# Side-chain swaps in a minibinder against bacterial 3-dehydroquinate dehydratase

The target was bacterial 3-dehydroquinate dehydratase, with the sequence: MNITIINGPNLNMLGQREKEHYGDFSYKKLVDTVKEHAAYKSVDLDVFQSNHEGEIVSKIQTSESDCFIVNAGAYTHTSIAVRDALAAVSKPFLEVHISNVYARDRFRHSSYLSDIAEGVICGLGIYSYIAAIDYFVHKYSSV

The starting minibinder had the sequence: MPKFVIAADFDDDDEDDLDMPNAELETYTDENGDEVFELVLKKYILTLRFKPDGTMSFDEEKK

All structures and binding outcomes described here were computed, and no affinity measurement supports them.

## The N-terminal strand and the end of the helix

The first mutant was Pro2Trp/Ala7His. Binder Pro2 had rested against target Ser114, Gly119 and Val120, and Ala7, in the binder's first strand, against target Tyr102. In this binder, the pair was predicted to reduce binding. No reliable bound arrangement emerged. Either larger ring may have crowded the strand, but their effects could not be separated.

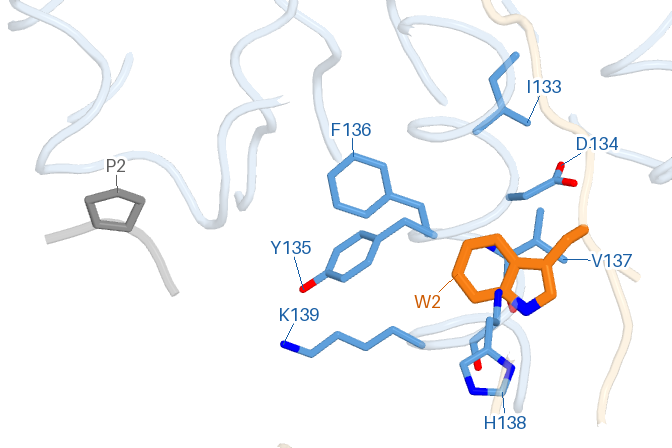
Pro2Trp, overlaid on the earlier pose near target Asp134, Tyr135 and His138, with the old side chain in gray, the new one in orange and target residues in blue. Only one of the repeated predictions is pictured each time, with dashes for its possible hydrogen bonds; the text goes by what most predictions agree on, which may be fewer bonds.

Asp19Asn/Pro21Gly altered the binder's helix and the following loop, where Asp19 had grazed target Tyr22 and Pro21 target Lys29. This variant seemed, in the models, to bind far more strongly than the starting design, and it became the current lead. Asn19 lay against target Phe25, the Gly21 backbone hydrogen-bonded to target Tyr127, and binder Leu18 gained a backbone hydrogen bond with target Ile126. Removing a charge, a rigid proline or both may have let this segment settle closer.

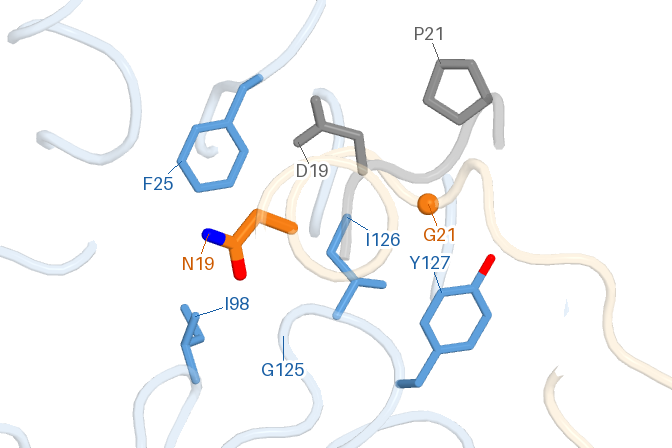
Asp19Asn/Pro21Gly near target Phe25, Ile126 and Tyr127, with the old binder overlaid on the new pose.

In Phe4Tyr/Pro52Tyr, the first swap replaced a strand residue nestled among target Leu94, Gly119, Ile121 and Tyr135, and the second a loop residue that scarcely reached target His138. The combination was a large predicted loss for binding. Tyr4 kept the backbone hydrogen bond with target Val120 but packed only against target Tyr135, while Tyr52 made no lasting contact. The added hydroxyl at position 4 probably suited the largely nonpolar pocket poorly.

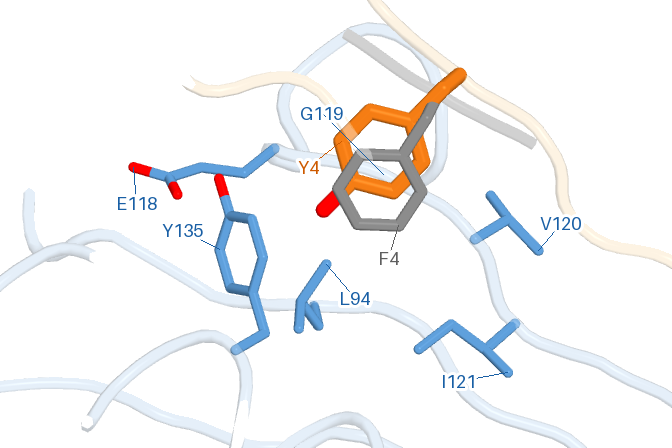
Phe4Tyr among target Leu94, Gly119, Ile121 and Tyr135.

The next mutant carried Phe4Tyr alone, in the same pocket. In this binder, the single swap sharply reduced predicted binding. The complex could not be modelled with confidence. Tyr4 was thus sufficient for a large loss, consistent with the cost of burying a hydroxyl without a partner.

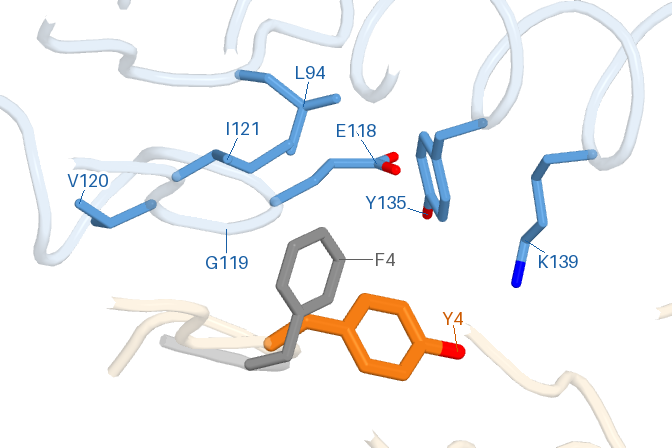
Phe4Tyr with target Leu94, Ile121, Tyr135 and Lys139.

Pro2Phe/Asp9Thr changed the loops flanking the first strand, where Pro2 had touched target Ser114 and Gly119, and Asp9 target Asn100. The variant was predicted to bind far less strongly than the current lead. It had no dependable placement, so contacts could not explain the result, although both mutants with an aromatic residue at position 2 had fared poorly.

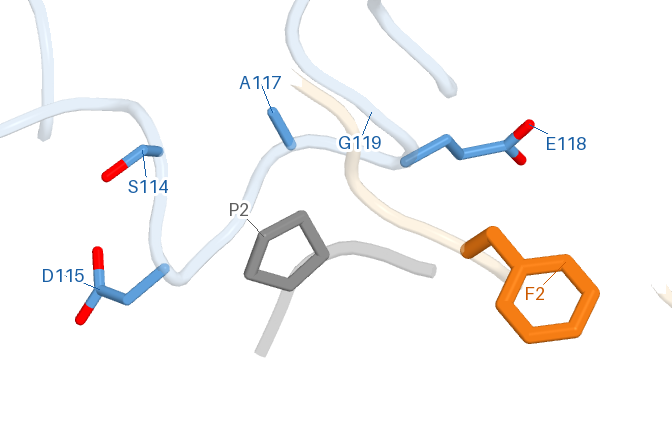
Pro2Phe, overlaid on the earlier pose beside target Ser114, Asp115 and Gly119.

Ile6Lys/Asp17Arg introduced two positive charges. Binder Ile6 had paired its backbone with target Val120 and Cys122 and leaned on target Ile121, whereas Asp17, in the helix, only brushed target Tyr127. The pair was a severe loss for computed binding. No convincing complex was obtained, plausibly because lysine brought a charge onto the nonpolar surface beside the paired strands, though Arg17 may have contributed.

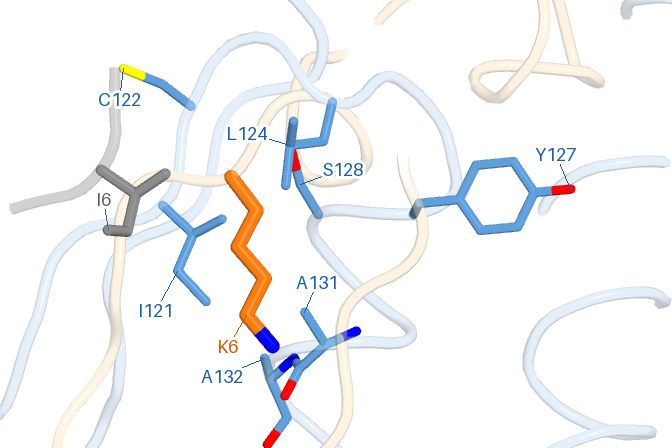
Ile6Lys, overlaid on the earlier pose near target Ile121, Cys122 and Leu124.

## The sheet face and neighbouring loops

Phe37Met lay in the binder's third strand, where the ring had contacted Tyr127, Ile130, Ala131 and Asp134 along a target helix. In this binder, the swap boosted predicted binding and was carried forward. Met37 touched only target Ile130 and Ala131, and binder Leu25 lost its packing against target Tyr127. The contacts alone did not explain the gain; a flexible nonpolar chain may have fitted the helix more comfortably than a rigid ring.

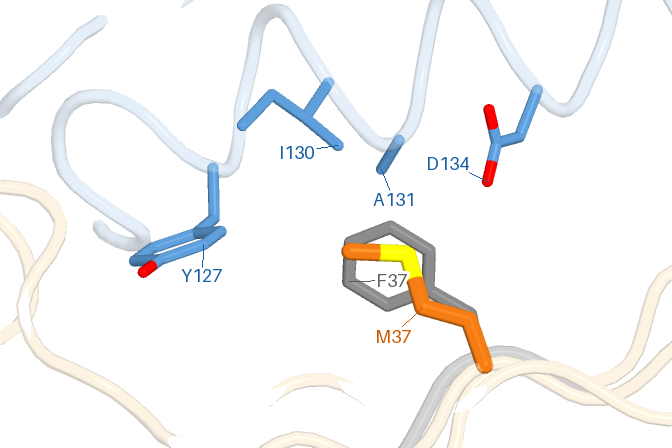
Phe37Met facing target Tyr127, Ile130, Ala131 and Asp134.

Met1Lys/Gly21Trp replaced two loop residues that had hydrogen-bonded through their backbones, to target Asp115 and Tyr127 respectively. In the models, the variant seemed to bind much less strongly than the current lead. Lys1 kept its bond, while Trp21 lost its own and reached target Leu14, Phe25, Leu30 and Ile126. Binder Leu18 lost its hold on target Leu124, Ile126 and Tyr127, suggesting that the indole made its contacts by displacing more useful ones.

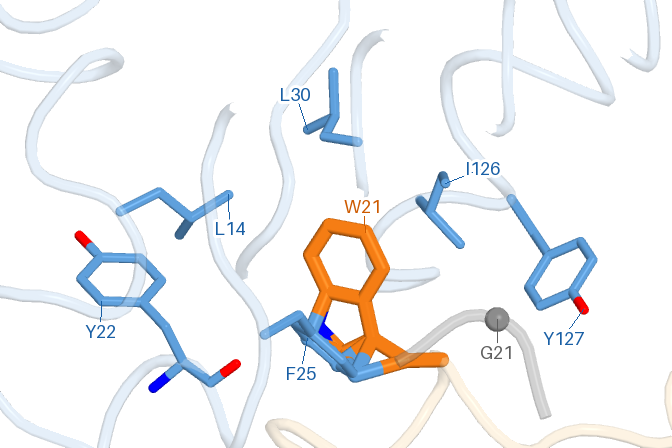
Gly21Trp among target Leu14, Phe25, Leu30 and Ile126.

In Pro2Gln/Thr27Gln, the proline had sat against target Ser114 and Gly119, and the second-strand threonine had skimmed target Lys41 and Asp134. These swaps were a predicted loss for binding. Gln2 formed a backbone hydrogen bond with target Ala117 and Gln27 hydrogen-bonded to target Asp134, but the packing on target Gly119 disappeared, as did a bond from binder Gly54 to target Tyr135. The new polar contacts perhaps failed to repay the loss of proline's rigidity and fit.

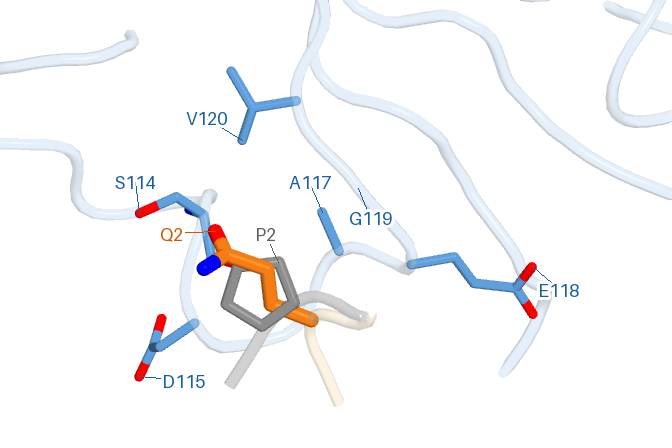
Pro2Gln beside target Ser114, Ala117 and Gly119.

Leu25Gly removed a second-strand side chain that made only glancing contact with target His37 and Ile130. In this binder, the swap was computed to reduce binding greatly. Gly25 had no persistent target contact, and binder Leu18 came away from target Tyr127, although binder Lys3 gained a salt bridge with target Glu118. Glycine probably loosened the strand and withdrew support from the nearby packing.

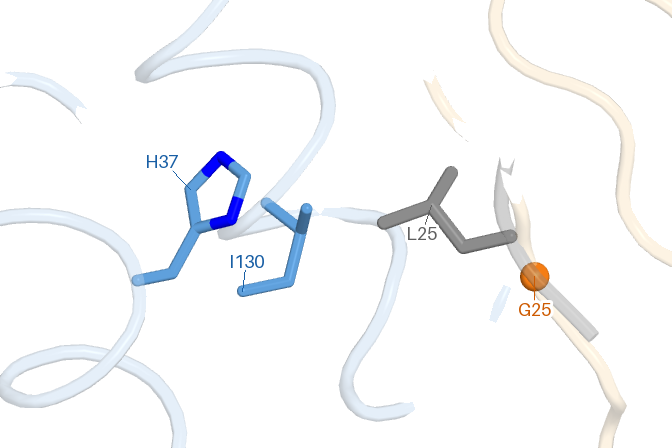
Leu25Gly opposite target His37 and Ile130.

## The helix and the adjoining strands

Asp13Ile/Asn19Asp changed two positions in the binder's helix. Asp13 had no regular partner on the target, while Asn19 had lain against target Phe25. The variant was expected to bind less strongly than the current lead. Ile13 likewise found no partner, and Asp19 left the ring, only grazing target Ile98, Gly125 and Ile126. Together with the earlier reverse swap, this suggested that a neutral amide suited the site better than a carboxylate, though neither mutant isolated it.

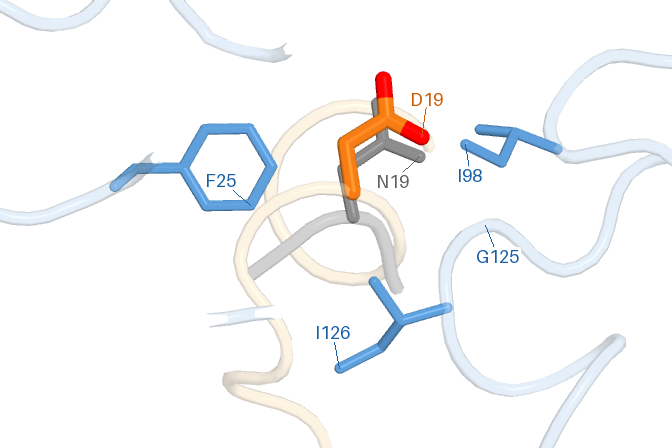
Asn19Asp near target Phe25, Ile98, Gly125 and Ile126.

Leu25Met/Phe58Ser replaced the leucine that brushed target His37 and Ile130, and a fifth-strand phenylalanine that rested on target Leu124. The pair was a predicted gain for binding, and both swaps entered the current lead. Met25 reached target Tyr127; Ser58 made no sustained contact, but binder Leu46 took over at target Leu124. Methionine's reach, the repacking or both could have been responsible.

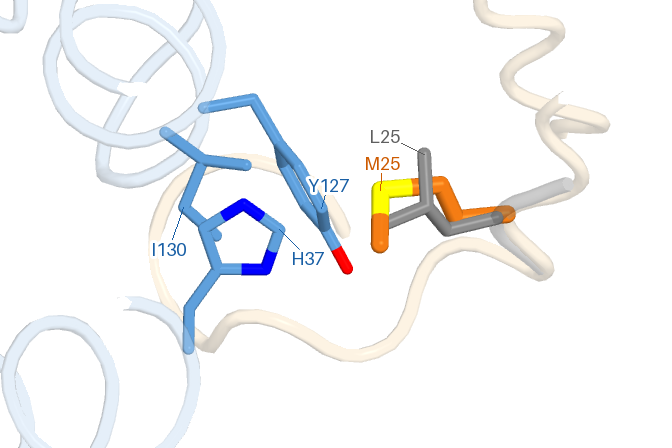
Leu25Met with target His37, Tyr127 and Ile130.

Leu18Tyr/Ala23Val enlarged two residues that had both lain against target Tyr127. Binder Leu18 had also engaged target Leu124 and Ile126, and the loop backbone at Ala23 had hydrogen-bonded to the tyrosine. In this binder, the swaps strongly reduced modelled binding. The binder shifted, leaving Tyr18 in faint contact with target Phe25. Val23 still touched target Tyr127, but the backbone bonds from positions 21 and 23 were gone. There was apparently too little room for one or both larger side chains.

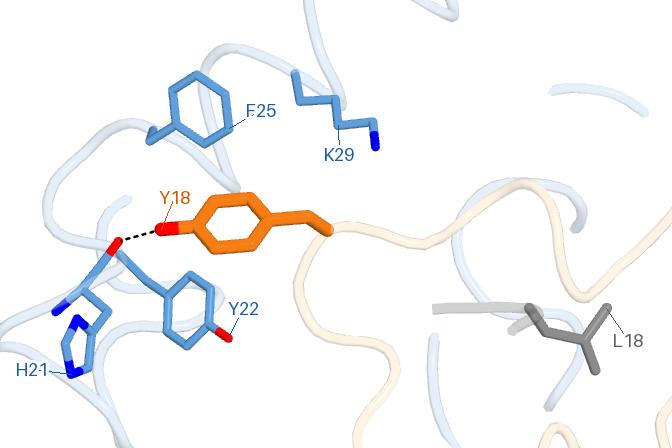
Leu18Tyr near target His21, Tyr22, Phe25 and Lys29, with the old binder overlaid on the new pose.

In Met20His/Glu35Pro, the helix methionine had touched target Tyr22 and Phe25, and the third-strand glutamate target His138. This variant seemed, by prediction, to bind more strongly than the current lead, which it replaced. His20 retained target Phe25 and Pro35 retained target His138, so the contacts offered no clear explanation. Proline may have helped by stiffening the local backbone.

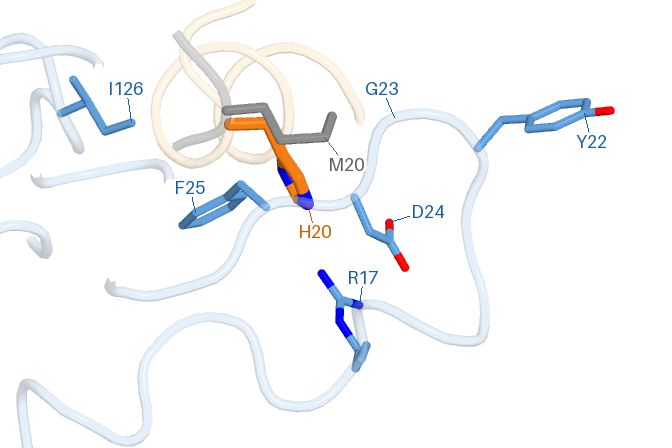
Met20His beside target Tyr22, Asp24 and Phe25.

His20Ser/Met25Ile exchanged the residues resting on target Phe25 and Tyr127, respectively. The pair was predicted to be binding-neutral and was not kept. Ser20 only skirted the target loop around Phe25, Ile25 still met target Tyr127, and the backbone of binder Asn22 gained a hydrogen bond to that tyrosine. Unless opposing effects cancelled, position 20 did not require a ring, and position 25 accepted another sizeable aliphatic chain.

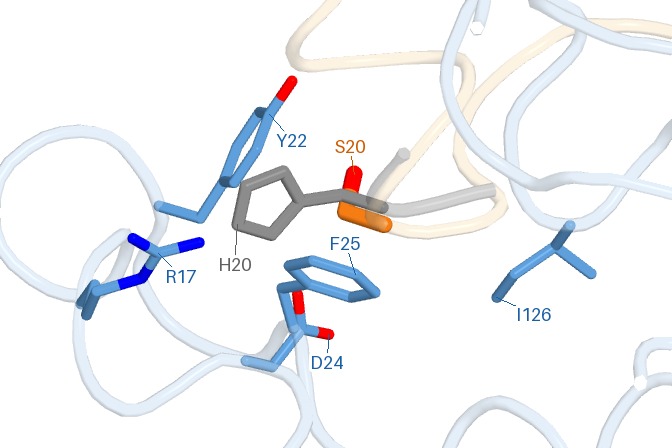
His20Ser near target Tyr22, Asp24, Phe25 and Ile126.

## The polar rim and the paired strands

Met1Gly/Asn22Lys altered the terminal residue, whose backbone had bonded to target Asp115, and a loop residue that hardly met target Tyr127. In this binder, the swaps were predicted to boost binding, and both were retained. Gly1 preserved the backbone bond, Lys22 formed a salt bridge with target Asp24, and binder Phe4 added contact with target Glu118. The charge pair was a plausible source of the gain, although it was not tested alone.

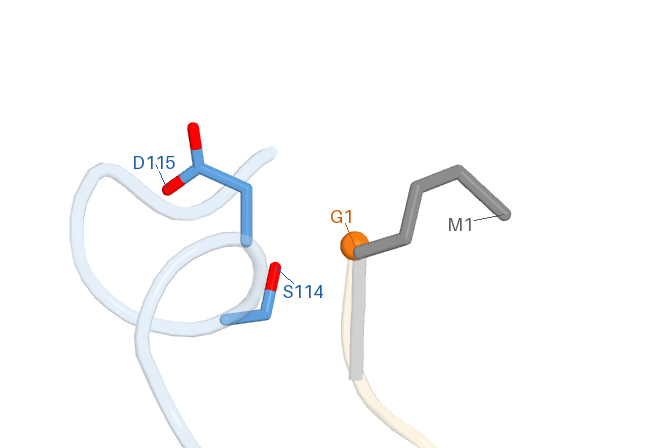
Met1Gly next to target Ser114 and Asp115.

Phe50Tyr/Met56Trp affected the fourth and fifth strands. Binder Phe50 had fitted against target Asp134, Tyr135 and His138, and Met56 against target Ile121. The variant was computed to bind far less strongly than the current lead. Its position on the target could not be established; the hydroxyl, the bulky indole or both may have overfilled a closely packed region.

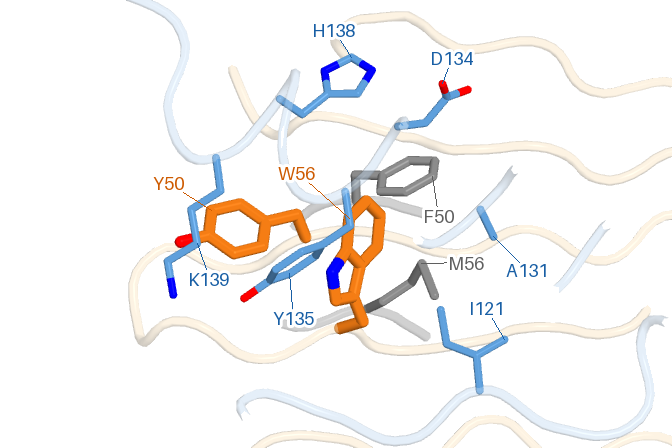
Phe50Tyr/Met56Trp with target Ile121, Asp134, Tyr135 and His138.

Ile6Val shortened the first-strand residue that lay on target Ile121 and paired with target Val120 and Cys122. The swap was binding-neutral in the predictions, and the current lead kept isoleucine. Val6 preserved all of these interactions, presumably because it too is nonpolar, β-branched and well suited to a strand, unlike the lysine tried earlier.

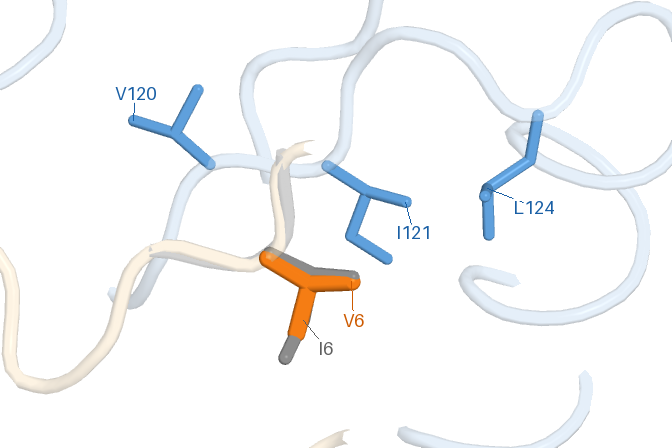
Ile6Val against target Val120, Ile121 and Leu124.

Val5Glu/Pro35Glu placed acids where the first-strand valine had touched target Val120 and the proline target His138. In this binder, the pair reduced predicted binding. Both contacts survived, and Glu5 added packing and a hydrogen bond with target Tyr102, so the contacts did not account for the loss. Partial burial of a carboxylate, or removal of the proline's constraint, may have outweighed the new bond.

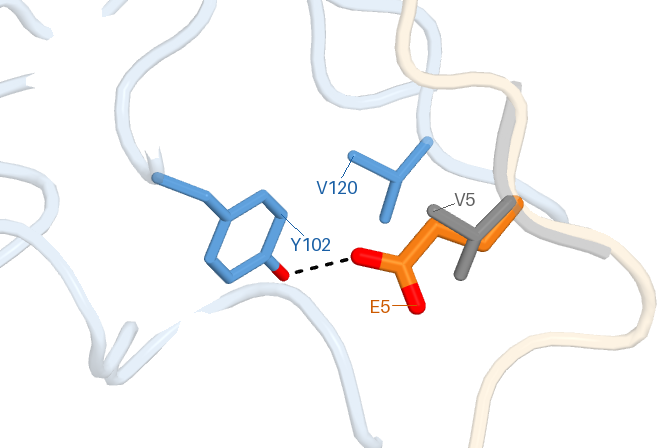
Val5Glu beside target Tyr102 and Val120.

## The interface as a whole

The best design overall carried Met1Gly/Asp19Asn/Met20His/Pro21Gly/Asn22Lys/Leu25Met/Glu35Pro/Phe37Met/Phe58Ser. Its interface was modelled with confidence, and it was predicted to bind far better than the starting design.

Its sequence was: GPKFVIAADFDDDDEDDLNHGKAEMETYTDENGDPVMELVLKKYILTLRFKPDGTMSSDEEKK

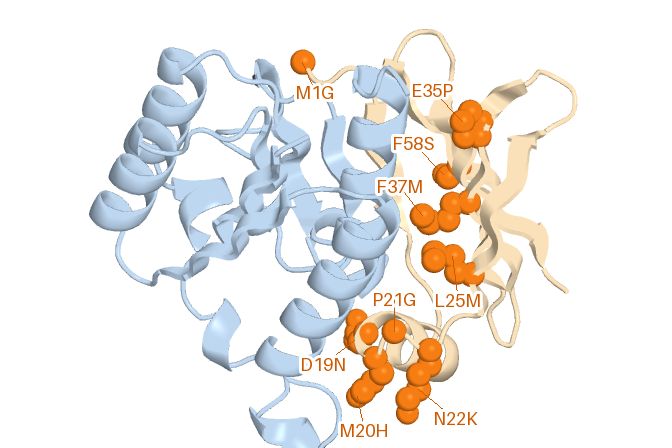
The final complex, with the target in pale blue, the binder in pale orange and the side chains that differ from the start as orange spheres.

The predictions favored a binder whose first strand paired with the target backbone at Val120 and Cys122 and presented nonpolar side chains: phenylalanine at position 4 and isoleucine or valine at 6, with Pro2 preceding the strand. Against the target helix running from Ile126 to Lys139, they favored methionine over phenylalanine at binder position 37 and a substantial aliphatic residue at 25, with Phe50 and Met56 left in place. Around target Phe25, Ile126 and Tyr127, the preferred binder combined Leu18, a neutral Asn19 and the small Gly21 and Ala23, with Lys22 opposite target Asp24. Several of these preferences rested on paired swaps and were correspondingly less certain.

The clearest things to avoid were tyrosine at binder position 4 and glycine at 25, each of which caused a large predicted loss alone. Paired swaps also argued against charge at positions 5, 6 and 19, and against larger aromatic residues at 2, 18, 21 and 56. Added contacts were no guarantee of better predicted binding, particularly when existing backbone hydrogen bonds and close nonpolar packing were lost in exchange.